Interviewer: The target is an ArnR1-like winged helix-turn-helix domain-containing protein: MPELEKELLTTTGRLLLFLGRSGGLATFTDVRRVIGSQIYYALKQAITLGLVVEEEEGRRIRLTERGRILAECLARCF

The starting nanobody, numbered sequentially along its chain, is: QVQLQESGGGLVQPGGSLRLSCTASESIDFIYNMGWYRQISGKERELVARIYKLSGRIDYSDSVKGRFTITRDNTKNTVYLQMNSLKRGDTAVYYCNALGFLDDDDVDIWGQGTQVTVSS

Structure prediction before any mutation:
């Protein structure tokens, strides 16, 4: 349920879940549309934690192996 | 309308230094990366240096590594290219580039170009 994800996950957690459901890779535009105004904070945090990397000169966001594992774990609950 | 304001450049002797600056207008929503490309006469435009907004990662071409340094002003959409130990082979038009996001679209913005000439 989208409401449950929004209430129980941080924006960074929602980012990981979305990327995991997107095959581990999404455009900045698609992430922006899903995550909204907190995208910059969430992406910065995810990069700092080693969960995502910038790809295609920053136009795309890719899960690292560690990020993929966490995203898969989250997907079992939502 | 997003625009880039470039400054710097000019004529220097081999071994000299120059500093380029580039500022993107405040109308852009987000910048993925900013930096410089150059076009040496008779060649294709090539990457010189770029810096990523989120990670701070920097890419340099091999031909300038150790001699050029890109930095940014975190309070502005401004980047600087410090060019040291200039060689005649660095003579080119240097173009500022910003790849970013505006109004739900990617935008690729280029400056007018700045001539750098290394000659004695």
């Amino acid at each position: 349920m989208p409401e449950l994800e929004k209430e129980l996950l941080t924006t960074t957690g929602r980012l990981l879940l979305f990327l995991g459901r997107s095959g581990g890779l999404a455009t900045f535009t698609d992430v922006r549309r899903v995550i909204g105004s907190q995208i910059y904070y969430a992406l910065k945090q995810a990069i700092t934690l080693g969960l995502v990397v910038e790809e295609e000169e920053g136009r795309r966001i890719r899960l690292t192996e560690r990020g993929r594992i966490l995203a898969e774990c989250l997907a079992r609950c939502f | 309308q997003v625009q880039l304001q470039e400054s710097g450049g000019g004529l220097v002797q081999p071994g000299g230094s120059l500093r380029l600056s580039c500022t993107a207008s405040e109308s852009i929503d987000f910048i993925y990366n900013m930096g410089w490309y150059r076009q040496i006469s008779g060649k294709e435009r090539e990457l010189v240096a770029r810096i990523y907004k989120l990670s701070g990662r920097i890419d340099y071409s091999d031909s300038v590594k150790g001699r050029f340094t890109i930095t940014r002003d975190n309070t502005k959409n401004t980047v600087y290219l410090q060019m040291n130990s200039l060689k005649r082979g660095d003579t080119a038009v240097y173009y500022c580039n910003a790849l970013g996001f505006l109004d739900d679209d990617d935008v690729d913005i280029w400056g007018q170009g700045t001539q750098v000439t290394v000659s004695s």

Designer: Every structure and binding effect here is computed rather than measured.

Interviewer: Which direction does predicted binding move with Phe30Leu/Asp106Glu in the nanobody?

Designer: Downward. In the parent sequence, Phe30 in CDR1 rests against the target's Phe28 and Tyr40, and Asp106 in CDR3 against its Arg59. The candidate has no reliable pose, so losing the ring and lengthening the acid are both suspects.

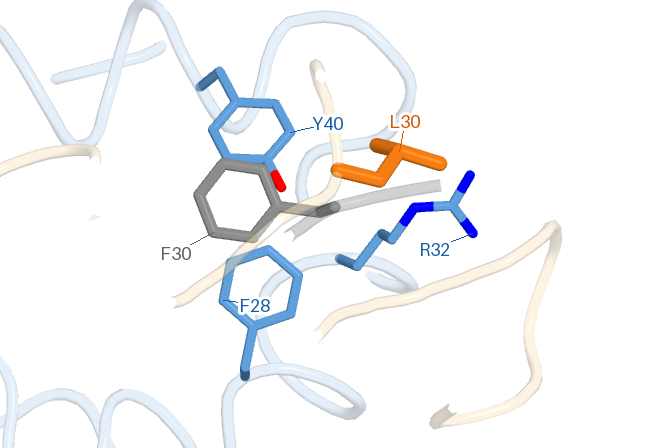
Phe30Leu near target Phe28, Arg32 and Tyr40, with the old side chain gray, the new one orange and the target blue. These views use one predicted model apiece and draw its polar contacts as dashes; the discussion ignores those that don't recur across predictions.

Interviewer: Describe the predicted binding consequence of Tyr32Phe/Tyr52Trp/Leu54Arg.

Designer: Decline, and a steep one. Tyr32 normally meets the target's Phe28, Gly58 and Arg59. In CDR2, Tyr52 lies on target Glu54 and Glu57, and Leu54 on target Leu43 and Ile47. No dependable pose emerges, but that hydrophobic patch seems a poor home for arginine's charge.

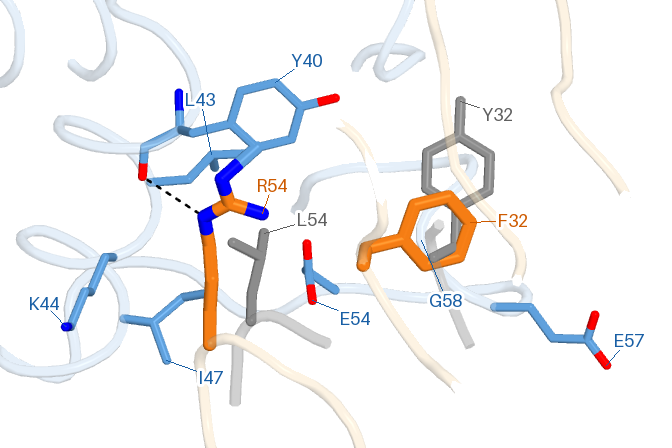
Leu54Arg and Tyr32Phe with target Tyr40, Leu43, Ile47 and Gly58.

Interviewer: Pick the word for the modelled binding of Tyr52Phe/Phe101Tyr: stronger or weaker?

Designer: Stronger, so this becomes the parent sequence. Both rings keep their target partners: Glu54 and Glu57 for Phe52, and Phe28, Thr29 and Arg32 for Tyr101 in CDR3. The binder's Arg50 stops packing against target Glu57. One hydroxyl goes and another arrives, but the contacts don't explain the gain.

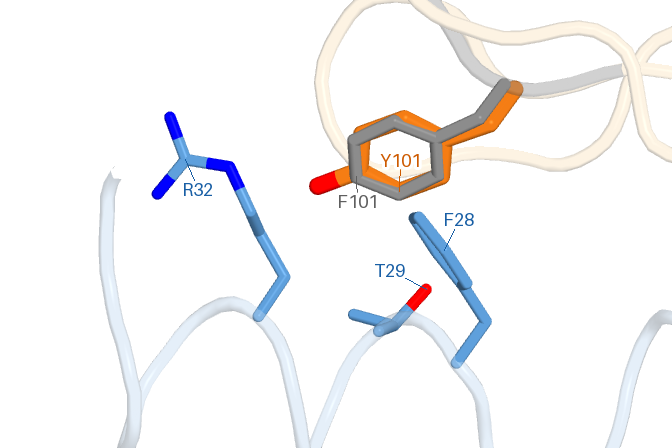
Phe101Tyr beside target Phe28, Thr29 and Arg32.

Interviewer: Is Tyr32Leu/Asp105Arg expected to make this a weaker binder?

Designer: Yes, weaker. Leucine replaces the ring lying against target Phe28, Gly58 and Arg59, while the charge reverses at a CDR3 position with no lasting target contact. Without a trustworthy pose, the cause stays open.

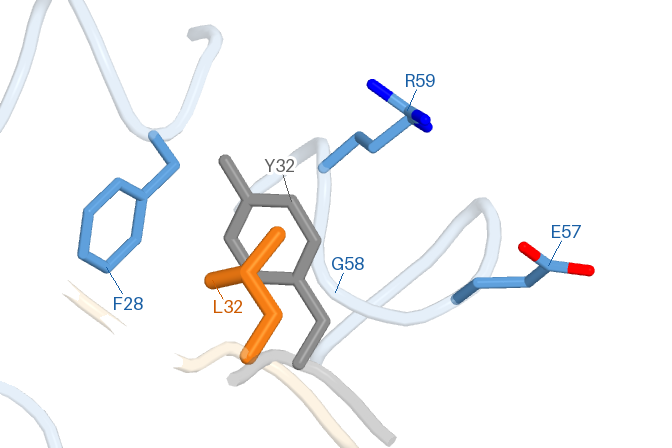
Tyr32Leu with target Phe28, Glu57, Gly58 and Arg59.

Interviewer: Label Asn33Ser/Lys53Gly as a predicted gain, loss or neutral.

Designer: Gain, and both mutations carry forward. Ser33 keeps asparagine's hydrogen bond to the backbone of target Glu57. Lys53 had no stable contact, and Gly53 only grazes target Glu54, but glycine may let CDR2 settle differently: Phe52 now reaches target Gly58, and Leu54 makes a backbone hydrogen bond to target Glu54. The binder's Arg50 trades its salt bridge with target Glu57 for packing, and Asp106 no longer rests on target Arg59.

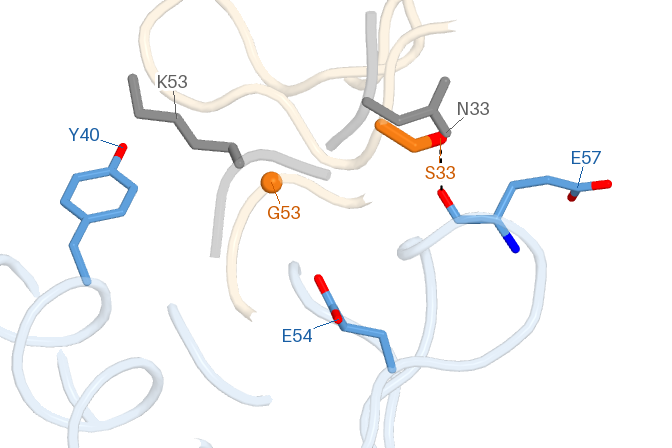
Asn33Ser and Lys53Gly near target Tyr40, Glu54 and Glu57.

Interviewer: Which way does computed binding go with Tyr32Leu/Leu99Ile/Leu102Lys?

Designer: Upward, giving a new parent sequence. Leu32 keeps target Phe28 and Gly58 but leaves Arg59, which now forms a salt bridge with the binder's Asp106. That pairing may contribute. Ile99 covers target Glu57 and Arg59 as leucine did, and position 102 still has no steady partner. The binder's Leu54 picks up target Tyr40 while shedding contacts with Lys44 and Glu54, and Phe30 leaves target Phe28. Tyr32Leu's earlier setback evidently depended on context.

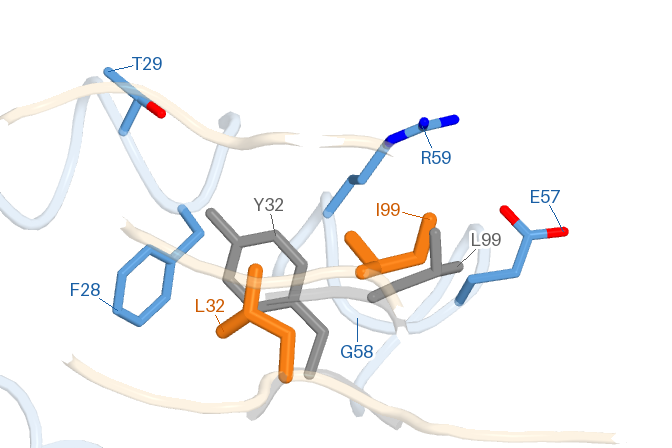
Tyr32Leu and Leu99Ile with target Phe28, Glu57, Gly58 and Arg59.

Interviewer: What is the predicted consequence of Ser33Asn/Asp106Ser?

Designer: Decline, a large one, with no credible pose. Serine cannot replace Asp106's charge pairing with target Arg59. Asparagine has bonded to the backbone of target Glu57 before, so I suspect the lost acid, though the two mutations aren't separated.

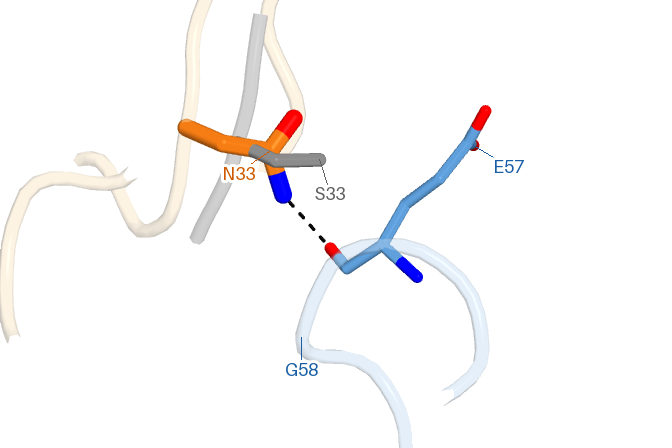
Ser33Asn beside target Glu57 and Gly58.

Interviewer: Stronger or weaker predicted binding for Phe30Gly/Ile99Lys?

Designer: Much weaker, and the pose is uncertain. Glycine removes the ring that meets target Tyr40. Lysine puts a positive charge where Ile99 lies against target Glu57 and Arg59, and the arginine could repel it.

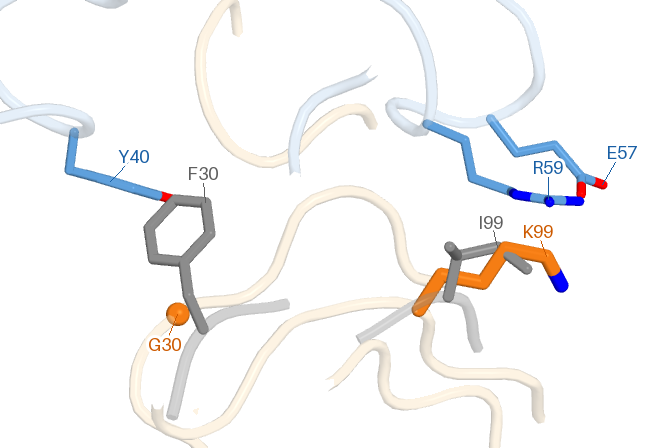
Ile99Lys and Phe30Gly with target Tyr40, Glu57 and Arg59.

Interviewer: Does Arg57Lys/Tyr101Phe weaken modelled binding?

Designer: Yes, greatly. The binder's Arg57 hydrogen-bonds to the backbone of target Glu54, whereas Lys57 finds no lasting partner despite its matching charge. Phe101 keeps target Phe28 and Thr29 but loses Arg32, which pairs with the binder's Asp104. Asp106 abandons its salt bridge to target Arg59 for a hydrogen bond to Thr29. Even conservative swaps can apparently reorganize CDR3.

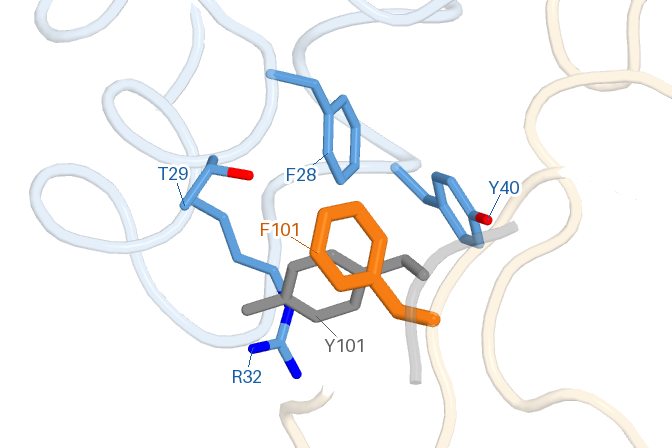
Tyr101Phe near target Phe28, Thr29, Arg32 and Tyr40.

Interviewer: Is Phe52Lys/Arg57Asn/Asp108Tyr a predicted gain, loss or neutral?

Designer: A large loss. Lys52 retains only target Glu57, where the ring also covered Glu54 and Gly58, and Asn57 drops the backbone bond to target Glu54. Tyr108 replaces a salt bridge to target Arg59 with packing and a hydrogen bond. The binder's Arg50 regains its salt bridge, but the thinner CDR2 contacts probably matter more.

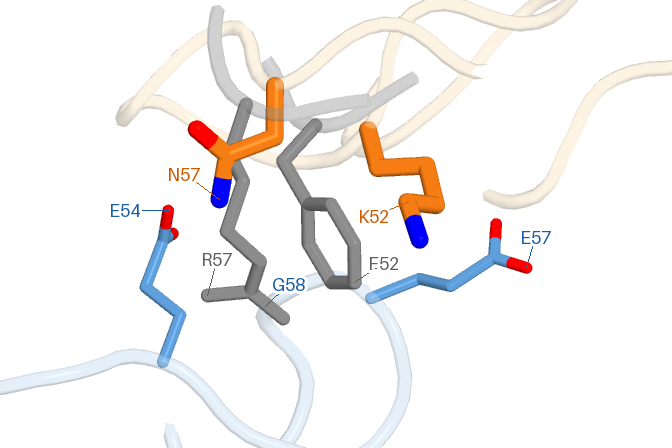
Phe52Lys and Arg57Asn with target Glu54, Glu57 and Gly58.

Interviewer: Where does expected binding move with Phe52Gly/Leu54Ala/Asp108Tyr?

Designer: Sharply downward, with no settled pose. Phe52's ring disappears, alanine is probably too short to reach target Tyr40 and Leu43 as Leu54 does, and position 108 loses the charge that pairs with target Arg59.

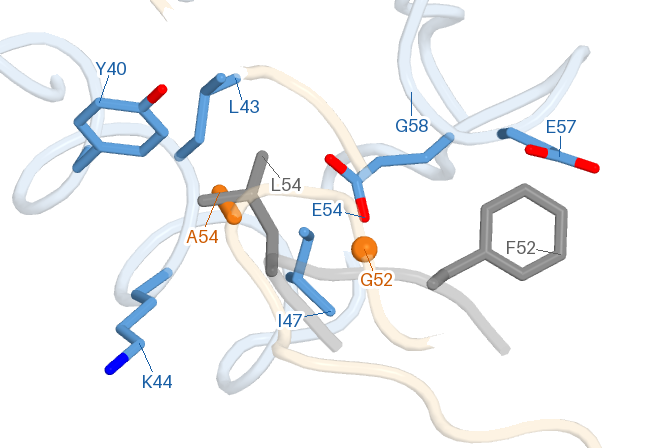
Leu54Ala and Phe52Gly with target Tyr40, Leu43, Glu54, Glu57 and Gly58.

Interviewer: A verdict on the predicted effect of Leu54Arg/Ile99Asp/Asp108Glu?

Designer: Decline, by a wide margin. The pose is unreliable, so I can only infer that two hydrophobic contacts suffer: arginine would face target Leu43 near Lys44, and aspartate would approach target Glu57. Glu108 keeps the charge facing target Arg59 but lengthens its reach.

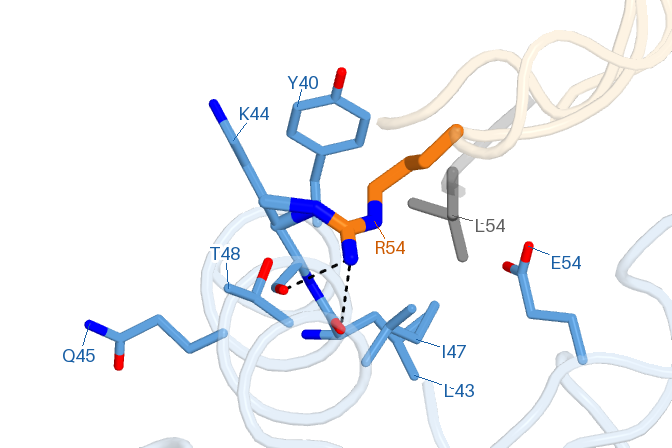
Leu54Arg among target Tyr40, Leu43, Lys44, Ile47 and Glu54.

Interviewer: Is Ser55Lys/Asp104Leu modelled as stronger or weaker?

Designer: Far weaker, without a convincing pose. The binder's small Ser55 fits against target Ile47 and hydrogen-bonds to Glu54, and lysine may be too long for that space. Asp104 only brushes target Thr29, though its replacement could contribute too.

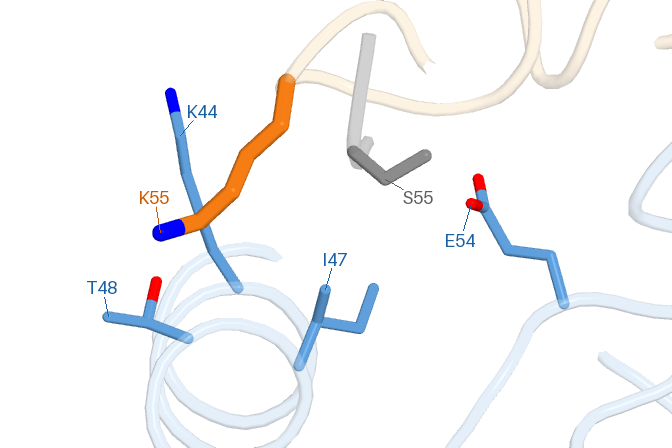
Ser55Lys, laid onto the parent sequence's pose, near target Lys44, Ile47, Thr48 and Glu54.

Interviewer: Does Asp105Arg/Asp108Thr make this a weaker binder in the prediction?

Designer: No, a stronger one, and it becomes the parent sequence. Thr108 hydrogen-bonds to target Arg59 in place of aspartate's salt bridge, while Asp106 keeps its own. Arg105 skims target Thr29, as aspartate did, and Ser33 loses its packing against target Glu57. Thinning out CDR3's crowded negative charges might help, but the contacts offer no clear explanation.

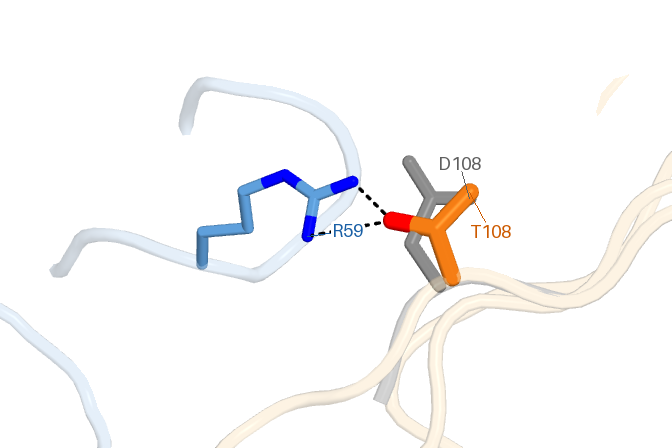
Asp108Thr beside target Arg59.

Interviewer: Label the computed effect of Phe30Met/Ile99Gln/Asp104Tyr: gain, loss or neutral?

Designer: Loss. Met30 touches target Phe28 instead of Tyr40, Gln99 keeps isoleucine's partners, and Tyr104 makes only glancing contact with target Thr29. Leu32 reaches target Arg59, but Asp106 and Thr108 both lose their bonds to it, which plausibly accounts for the drop.

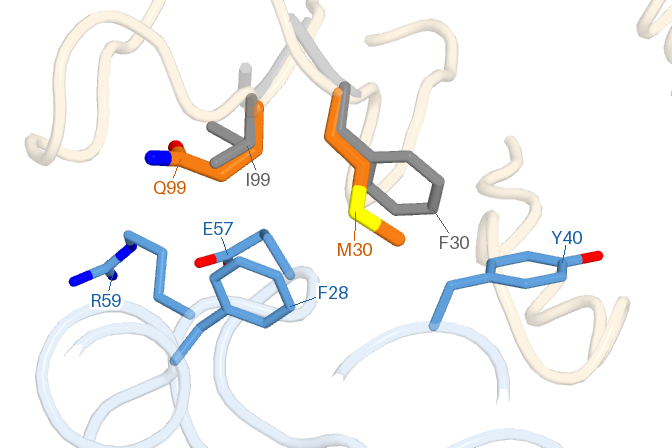
Ile99Gln and Phe30Met with target Phe28, Tyr40, Glu57 and Arg59.

Interviewer: Which direction does predicted binding take with Arg50Lys/Leu54Ile?

Designer: Downward. Lys50 rests on target Glu57 as arginine does. Ile54 keeps target Phe28, Leu43 and Lys44, but exchanges Tyr40 for Ile47. Both it and the binder's Arg57 lose their backbone-mediated hydrogen bonds to target Glu54. Isoleucine's branching near the backbone may shift CDR2.

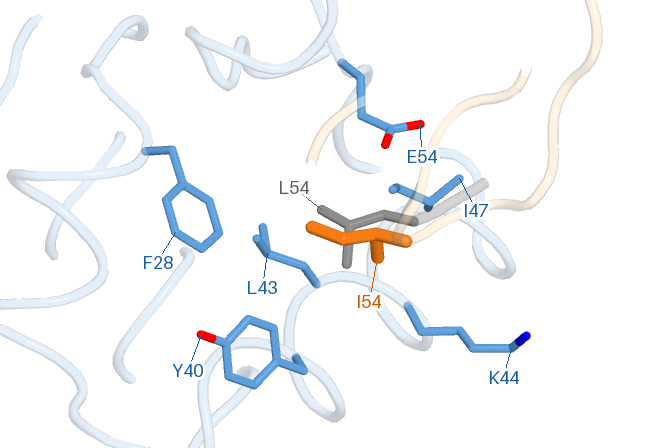
Leu54Ile with target Phe28, Tyr40, Leu43, Lys44, Ile47 and Glu54.

Interviewer: Give a verdict on the modelled consequence of Ile99Val/Asp106Tyr.

Designer: Decline, and a big one. Val99 keeps the same target partners. Tyr106 packs against target Phe28 and Arg59 and hydrogen-bonds to the backbone there and at Thr29, yet the salt bridge is gone and Tyr101 leaves target Thr29. The new contacts apparently don't compensate.

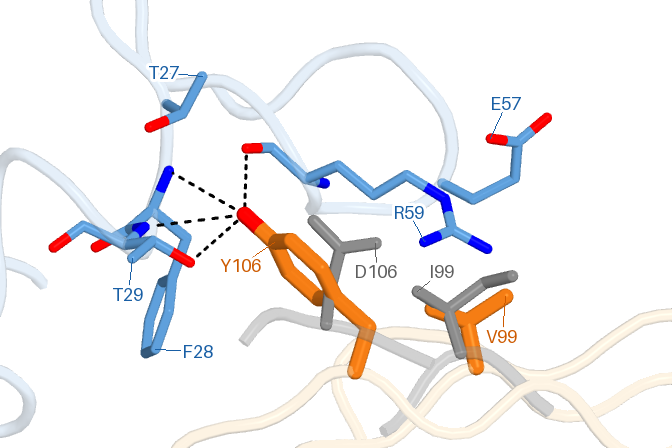
Asp106Tyr and Ile99Val near target Phe28, Thr29, Glu57 and Arg59.

Interviewer: Stronger or weaker expected binding for Phe30Asp/Leu32Gln/Ile99Arg?

Designer: Much weaker. Asp30 gives up target Tyr40 for Phe28 and a salt bridge with target Arg32, while Gln32 keeps leucine's contacts. Arg99 still lies on target Glu57 and Arg59 but brings like charges close together. That repulsion and the lost ring may outweigh the new salt bridges, including Arg50's with target Glu57.

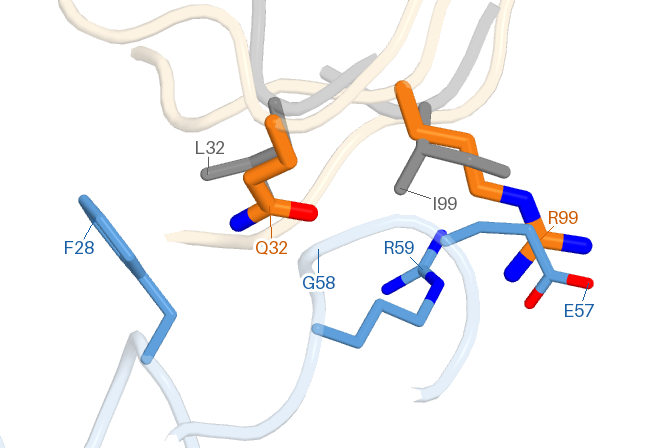
Leu32Gln and Ile99Arg with target Phe28, Glu57, Gly58 and Arg59.

Interviewer: Which design comes out best overall?

Designer: The one carrying Tyr32Leu/Asn33Ser/Tyr52Phe/Lys53Gly/Leu99Ile/Phe101Tyr/Leu102Lys/Asp105Arg/Asp108Thr. It is predicted to bind far better than the start, with a confidently modelled interface: QVQLQESGGGLVQPGGSLRLSCTASESIDFILSMGWYRQISGKERELVARIFGLSGRIDYSDSVKGRFTITRDNTKNTVYLQMNSLKRGDTAVYYCNAIGYKDDRDVTIWGQGTQVTVSS

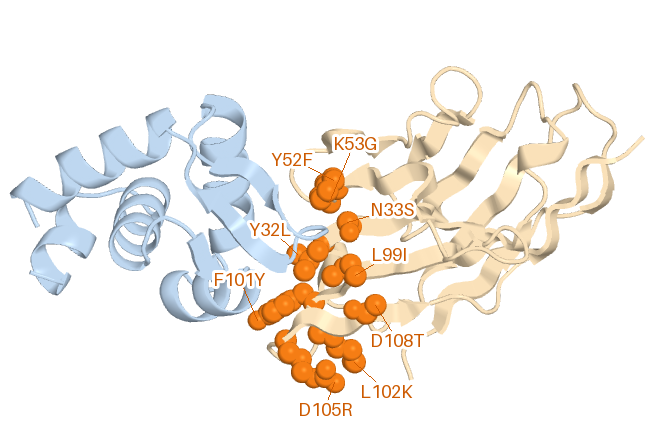
The final complex, with the target pale blue, the binder pale orange and side chains that differ from the start as orange spheres.

Interviewer: What does this target want from a binder?

Designer: The mutations come in groups, so individual preferences are inferences. Around the target's Phe28 and helical face, the predictions favor hydrophobic and aromatic side chains: Phe30 on Tyr40, Leu32 on Phe28, Leu54 against Tyr40, Leu43 and Lys44, and Tyr101 across Phe28, Thr29 and Arg32.

Along the target's Glu54 to Gly58, they favor a ring at binder position 52, with hydrogen bonds from Ser33, Ser55, Arg57 and the backbone of Leu54, next to a flexible Gly53. At target Arg59, they favor uncharged Ile99 for packing, Asp106 for a salt bridge and Thr108 for a hydrogen bond.

They disfavor charges at binder positions 54 and 99, losing the rings at 30 and 52, a long side chain at 55, and giving up Arg57 or Asp106, even when new contacts appear in exchange.